# Swapping residues in an antibody Fv against a sulfur transfer protein

The target is a Methanolobus sulfur transfer protein involved in thiamine biosynthesis: MNVILPNGDIQELAMGPLTVVELLQHLGISLGEVLVSKNKCIIPEDSILENGDNVRIMQVIFGG

The starting Fv, with heavy (H:) and light (L:) chains each numbered sequentially, is: VH: QVQLQESGPGLVKPSETLSLTCAVSGYSISSGYHWGWIRQPPGKGLEWIGSIYRVEYLFYNPSLKSRVTISVDTSKNQFSLKLSSVTAADTAVYYCAGMTFPDWTPHNWGQGTLVTVSS VL: QSVLTQPPSVSAAPGQKVTISCSGSSSNIEIDGVSWYQQLPGTAPKLLIYDDNKRPSGIPDRFSGSKSGTSATLGITGLQTGDEADYYCGTQDTRDNLVFGGGTKLEIK

Predicted complex (target, then binder):
């Protein structure tokens, strides 16, 4: 899968199938600090990611 | 049919806070999409200010981040912009916008409101 | 200095065709979908094209979009005097910013 990291770097990872939570654990990213999208759709943490997916991990700021 | 309308003072003094509200009709603001602010200085191009997703998650233009607050009032179906410590460079037409799809493209725009920063 | 580069102006006669270019990079246009906006004088921007080549409901098919690598193009055929406007491209970059081109003024002679 192609993964865009919060810093804007793009990594190609040969991983899947796995959940969003499992990907974030592998990358050392806290679940409460990011939103994740697959194919331009923001998806919940229990969603399945597959090898070949385009994934974006977005740093968020809590507030509002 | 989603409609957005900006409101707020058209004149703000330097160093003060610019405050605008966007009223949303025809769609619930809490529905899980992005709501945002874009500005355009007179005779110049478009600049994204920031957005809020699901009334909770904030995305800010890095060049403005320290001065921007975006908030939501779900009971009034409105969202707001505060821009602190304004200067003449903040004079612009301010647009609110909505992304009613699960993408990042502003599909719906308000009509815009001019805010002039002048003493 | 816009993140995305557009020509400042283009011109054509009624009934003709014009293209407007938008040049970006591998951190924006190459990765994310390109949108195009029409801004008629004194009005708010209106979405013409999203996700490179898709038209929202109500946008006629004489407006078209395409992308190759780090470059995108808006095409307008059957030009009408009412098409005289500023046109902007936009996209998301890899740091989740919305970025825009500087705009192109279309003049109809």

All structures and outcomes here come from computation, not from measurement.

## 1. H:Phe59

In CDR-H2, H:Phe59 rests against target Leu35, Met58 and Val60. Is predicted binding gained or reduced by swapping H:phenylalanine 59 to glutamate?

Reduced, sharply, so the starting design remains the baseline. The binder can no longer be placed reliably, probably because a charge suits this hydrophobic patch poorly.

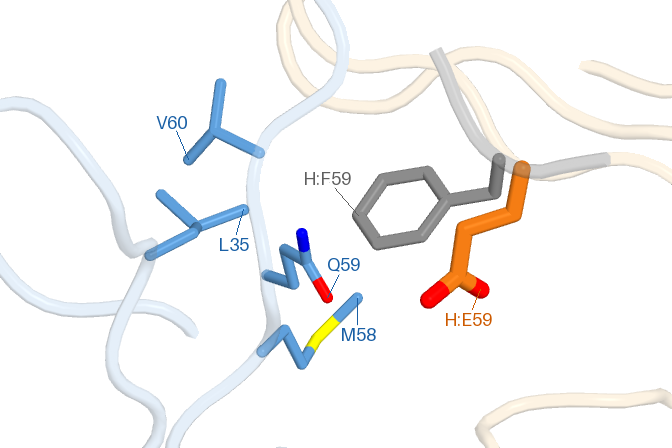
H:phenylalanine 59 to glutamate near target Leu35, Met58 and Val60, with the old side chain gray, the new one orange and the target blue. In every panel, a dashed line is a polar contact in that particular model; some don't hold up in repeat predictions, and the text doesn't count them.

## 2. H:Leu58 and L:Gln92

H:Leu58 touches target Ile61 and Gly63, sharing a backbone hydrogen bond with Ile61. In CDR-L3, L:Gln92 grazes target Arg56. True or false: swapping H:leucine 58 to alanine and L:glutamine 92 to arginine strengthens predicted binding.

False; it is essentially unchanged, and the baseline stays. H:Ala58 keeps the backbone bond, which may matter more than the side chain. L:Arg92 lies against target Arg56 despite their like charges, and H:Phe101 now meets target Ile42.

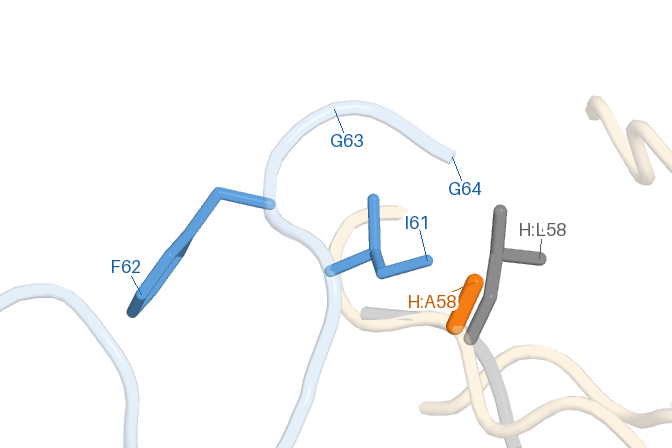
H:leucine 58 to alanine near target Ile61, Phe62 and Gly63.

## 3. H:Tyr53 and H:Tyr57

H:Tyr53 covers target Leu35 and Ile42, while H:Tyr57 covers target Leu35, Val60 and Phe62. After swapping H:tyrosine 53 to arginine and H:tyrosine 57 to glutamate, how well is this design expected to bind?

Probably less well than before, so both are dropped. Its placement is uncertain. Charged groups likely replace rings poorly on this nonpolar surface, though either swap could be responsible.

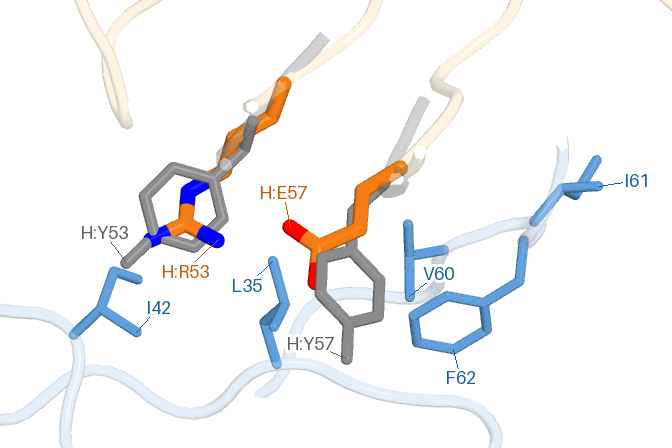
H:tyrosine 53 to arginine and H:tyrosine 57 to glutamate near target Leu35, Ile42, Val60 and Phe62.

## 4. L:Asp51 and L:Asp93

L:Asp51, in CDR-L2, brushes target Lys40, and L:Asp93 hydrogen-bonds through its backbone to target Arg56. How does swapping L:aspartate 51 to asparagine and L:aspartate 93 to glutamate stack up against the baseline on predicted binding?

Far behind it, and neither is kept. No dependable binding geometry emerges. Removing a negative charge near the lysine might hurt, as might disturbing CDR-L3 with a longer side chain.

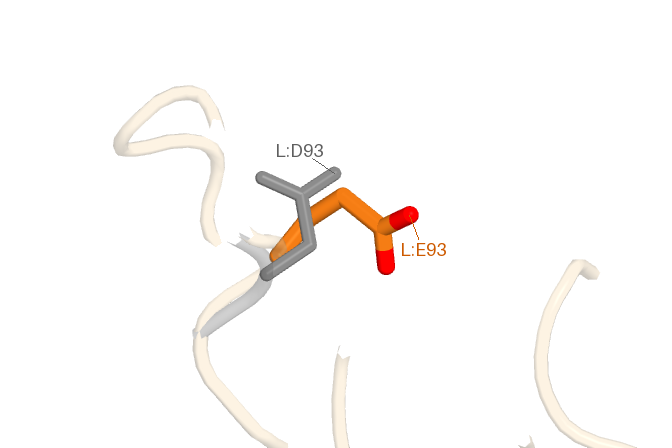
L:aspartate 93 to glutamate, with the variant overlaid on the earlier design's pose and no target residue close enough to draw.

## 5. H:Val55 and L:Arg95

H:Val55 skims target Gly63. L:Arg95 leans on target Asn7 and hydrogen-bonds to its backbone. Up, down or flat: where does computed binding go on swapping H:valine 55 to asparagine and L:arginine 95 to leucine?

Flat, so the baseline holds. H:Asn55 lightly touches target Gly63 and Gly64. L:Leu95 loses the hydrogen bond but contacts target Asn7 and Gly8, suggesting that bond is dispensable.

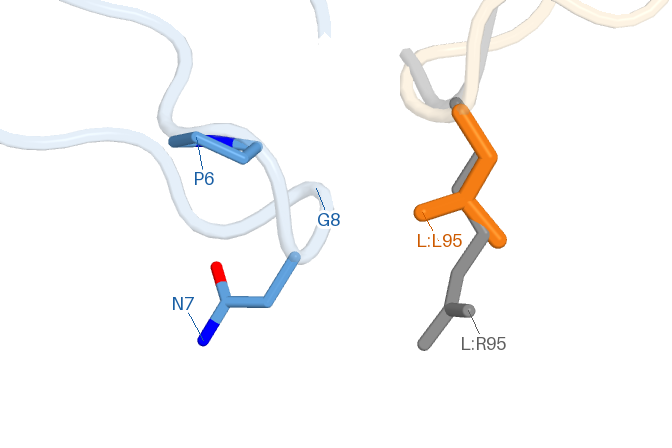
L:arginine 95 to leucine near target Pro6, Asn7 and Gly8.

## 6. H:Asp103 and L:Arg95

H:Asp103, in CDR-H3, has no stable target contact, while L:Arg95 engages target Asn7. Would swapping H:aspartate 103 to arginine and L:arginine 95 to threonine make modelled binding worse or better?

Worse, and both are discarded. The complex has no reliable arrangement. Threonine may be too short to substitute as leucine does, or the new arginine may repel target Lys40.

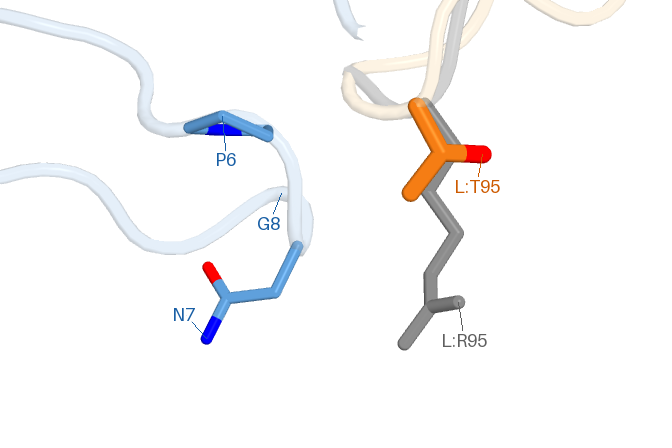
L:arginine 95 to threonine near target Pro6, Asn7 and Gly8.

## 7. H:Phe59 and L:Asp96

Both residues touch target Met58. H:Phe59 also contacts target Leu35 and Val60, and L:Asp96 forms a salt bridge with target Arg56. Is predicted binding gained or reduced by swapping H:phenylalanine 59 to valine and L:aspartate 96 to tyrosine?

Greatly reduced; the baseline stands. The fit cannot be modelled with confidence. Valine offers less surface than the ring and tyrosine cannot form the salt bridge, so either loss could explain this.

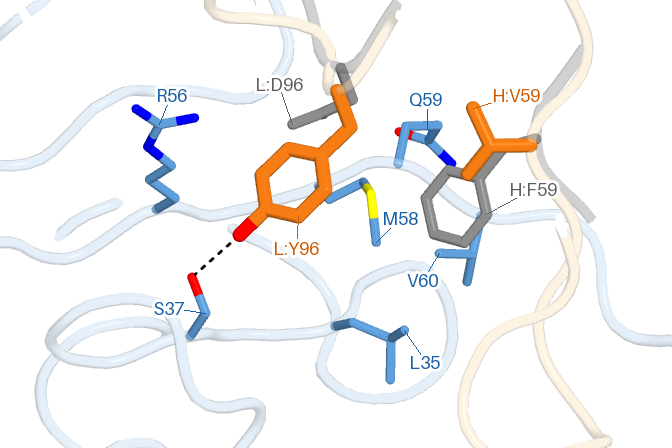
H:phenylalanine 59 to valine and L:aspartate 96 to tyrosine near target Leu35, Arg56, Met58 and Val60.

## 8. H:Phe101 and L:Gln92

H:Phe101, in CDR-H3, has no lasting target contact, and L:Gln92 grazes target Arg56. True or false: swapping H:phenylalanine 101 to glutamate and L:glutamine 92 to arginine strengthens predicted binding.

True, and this becomes the baseline. L:Arg92 again lies against target Arg56. H:Glu101 brushes target Lys40, which gains a salt bridge with H:Asp103. A more acidic loop plausibly suits that lysine, though neither swap is tested alone.

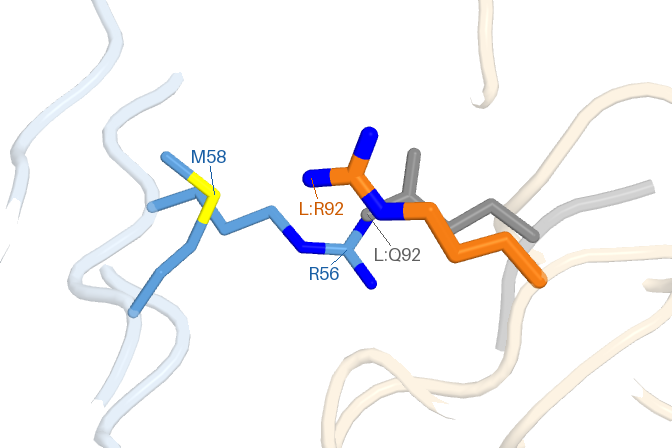
L:glutamine 92 to arginine near target Arg56 and Met58.

## 9. L:Glu30

In CDR-L1, L:Glu30 makes no consistent target contact. After swapping L:glutamate 30 to glycine, how well is the design expected to bind?

Probably about as well as before, and the glutamate stays. Glycine makes no steady contact either, so this side chain seems to contribute little.

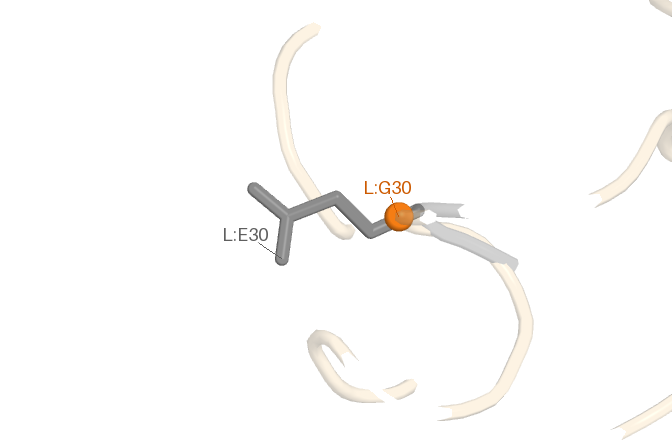
L:glutamate 30 to glycine, with no target residue close enough to draw.

## 10. H:Leu58 and H:Pro102

H:Leu58 contacts target Ile61 and Gly63, and H:Pro102 currently sits against target Lys40. How does swapping H:leucine 58 to alanine and H:proline 102 to lysine stack up against the baseline on predicted binding?

Ahead of it, and both carry forward. H:Ala58 retains its backbone bond to target Ile61, while H:Lys102 rests on target Cys41. Removing proline may let CDR-H3 settle differently, but the contacts do not single out a cause.

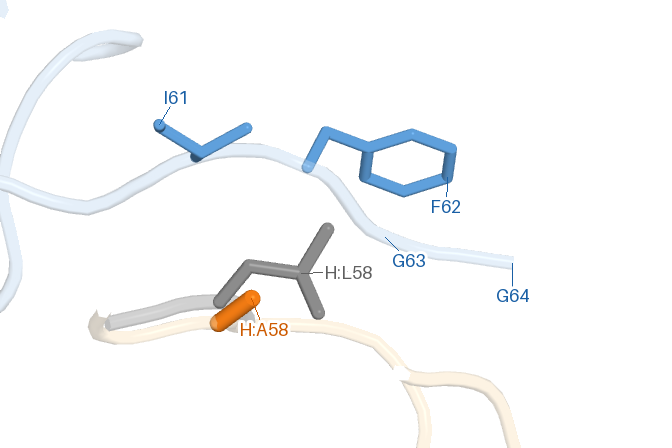
H:leucine 58 to alanine near target Ile61, Phe62 and Gly63.

## 11. H:Val55 and L:Arg92

H:Val55 now has no steady target contact, and L:Arg92 lies against target Arg56. Up, down or flat: where does computed binding go on swapping H:valine 55 to glutamine and L:arginine 92 to aspartate?

Far down, leaving the baseline unchanged. H:Gln55 only grazes target Gly64, L:Asp92 only grazes target Arg56, and the H:Asp103 bridge to target Lys40 disappears. Despite its complementary charge, aspartate may be too short, although the glutamine could share the blame.

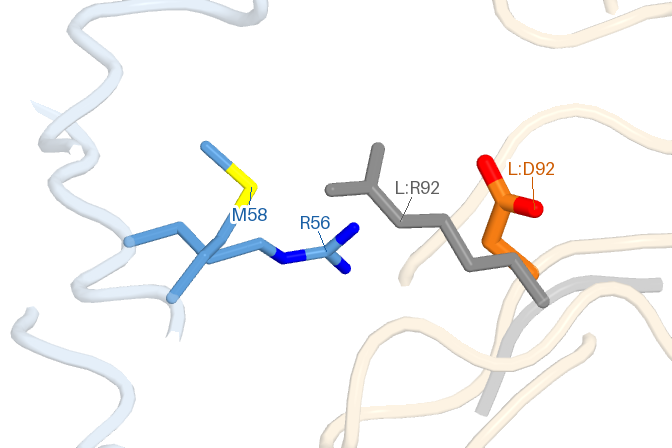
L:arginine 92 to aspartate near target Arg56 and Met58.

## 12. H:His34

In CDR-H1, H:His34 makes no regular target contact. Would swapping H:histidine 34 to leucine make modelled binding worse or better?

Better, giving a new baseline. Leucine has no steady contact either, but H:Glu101 gains a hydrogen bond to the backbone of target Ile42, while H:Asp103 loses its bridge to target Lys40. The effect is probably indirect, through repositioning of CDR-H3.

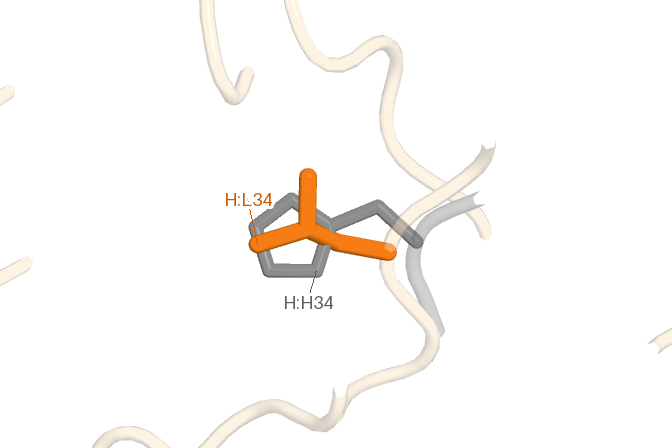
H:histidine 34 to leucine, with no target residue close enough to draw.

## 13. H:Phe59 and H:Glu101

H:Phe59 now covers target Met58 and Val60. H:Glu101 touches target Ile42 and hydrogen-bonds to its backbone. Is predicted binding gained or reduced by swapping H:phenylalanine 59 to tyrosine and H:glutamate 101 to methionine?

Reduced, heavily, so neither is adopted. The binder's position becomes uncertain. The added hydroxyl may fit the hydrophobic patch badly, or losing glutamate's hydrogen bond may be the cost.

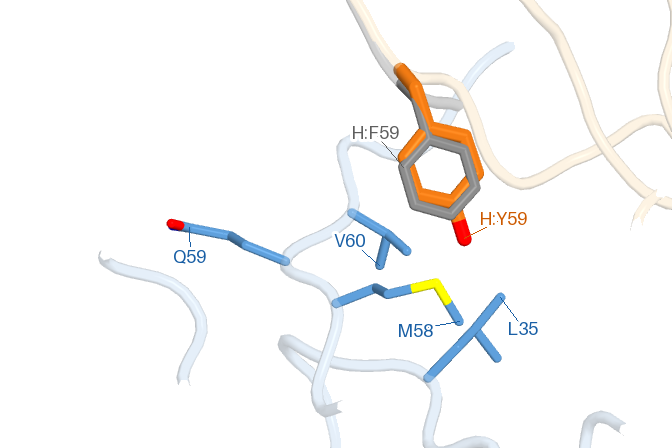
H:phenylalanine 59 to tyrosine near target Leu35, Met58 and Val60.

## 14. H:Tyr57 and L:Thr94

H:Tyr57 contacts target Leu35, Val60 and Phe62. L:Thr94 touches target Ile4 and Gly8, hydrogen-bonding to the glycine's backbone. True or false: swapping H:tyrosine 57 to isoleucine and L:threonine 94 to leucine strengthens predicted binding.

False; it weakens, and the baseline remains. H:Ile57 keeps the same partners. L:Leu94 reaches target Ile10 but forfeits the hydrogen bond, and L:Ile31 loses its contact with Ile10. Those losses, or the missing ring, may outweigh the new contact.

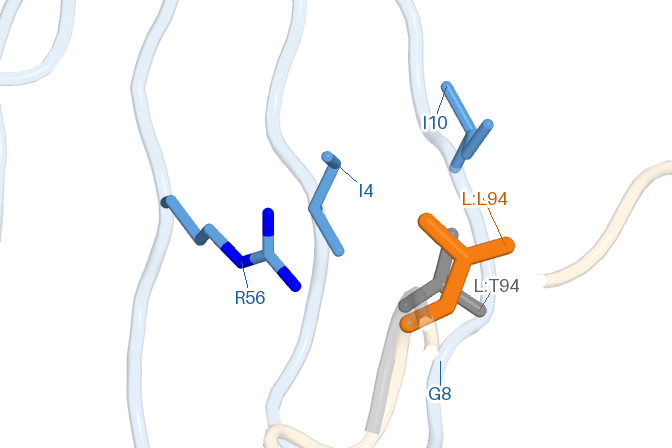
L:threonine 94 to leucine near target Ile4, Gly8 and Ile10.

## 15. L:Arg92

L:Arg92 runs alongside the similarly charged target Arg56. After swapping L:arginine 92 to valine, how well is the design expected to bind?

Probably far less well, so arginine stays. Valine scarcely reaches target Arg56, and H:Glu101 loses its bond to target Ile42. Arginines can stack against each other, and that contact may steady the wider interface in a way shorter side chains cannot.

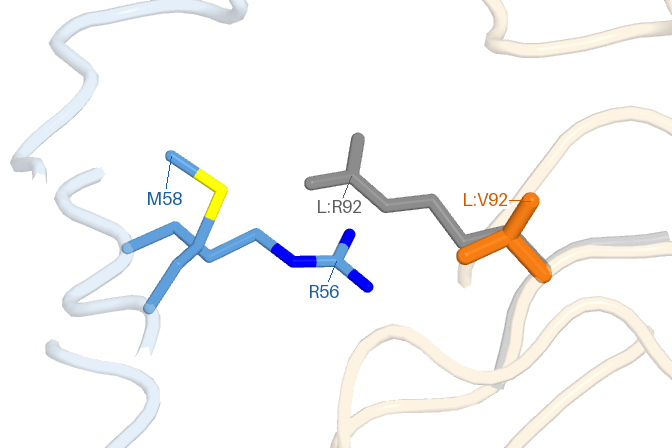
L:arginine 92 to valine near target Arg56 and Met58.

## 16. H:Val55 and H:Met99

Neither H:Val55 in CDR-H2 nor H:Met99 in CDR-H3 holds a steady target contact. How does swapping H:valine 55 to glycine and H:methionine 99 to isoleucine stack up against the baseline on predicted binding?

Ahead of it, and both are kept. Neither new residue engages the target steadily, so their contacts do not explain the gain. Altered loop shape is one possibility.

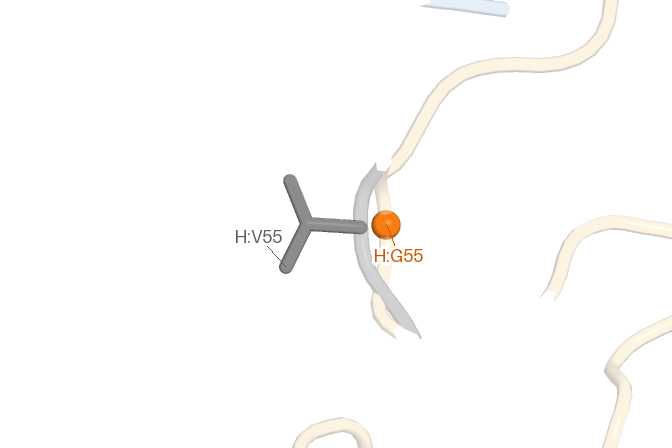
H:valine 55 to glycine, with no target residue close enough to draw.

## What this target wants from a binder

Design 16 is the best overall, with a confidently modelled interface and far better predicted binding than the start. It carries H:Leu34, H:Gly55, H:Ala58, H:Ile99, H:Glu101, H:Lys102 and L:Arg92.

Its sequence is: VH: QVQLQESGPGLVKPSETLSLTCAVSGYSISSGYLWGWIRQPPGKGLEWIGSIYRGEYAFYNPSLKSRVTISVDTSKNQFSLKLSSVTAADTAVYYCAGITEKDWTPHNWGQGTLVTVSS VL: QSVLTQPPSVSAAPGQKVTISCSGSSSNIEIDGVSWYQQLPGTAPKLLIYDDNKRPSGIPDRFSGSKSGTSATLGITGLQTGDEADYYCGTRDTRDNLVFGGGTKLEIK

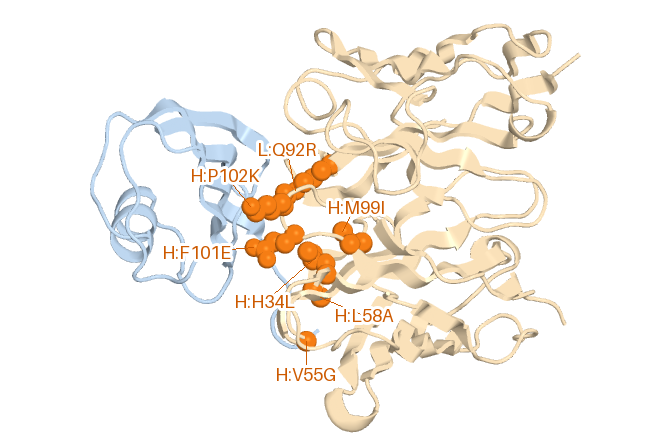
The final complex, with the target pale blue, the binder pale orange and side chains that differ from the start as orange spheres.

The predictions favor aromatic rings at H:Tyr53, H:Tyr57 and especially H:Phe59, covering target Leu35, Ile42, Met58, Val60 and Phe62. The target's tail is held largely through backbone hydrogen bonds, from H:Ala58 to Ile61 and from H:Glu56 to Gly63 and Gly64, with H:Tyr60 alongside. A small side chain suffices at H:58.

Around target Arg56, they favor salt bridges from L:Asp32 and L:Asp96, a backbone bond from L:Asp93 and the long side chain of L:Arg92. Elsewhere, L:Asp51 pairs with target Lys40, while H:Glu101 and L:Thr94 supply polar groups for the backbones of target Ile42 and Gly8. Residues without direct contacts, such as H:Leu34, can help too.

The predictions argue against putting charges on the hydrophobic patch or shortening L:Arg92. Removing the acids or hydrogen-bonding groups above also looks risky, though that evidence comes from paired swaps.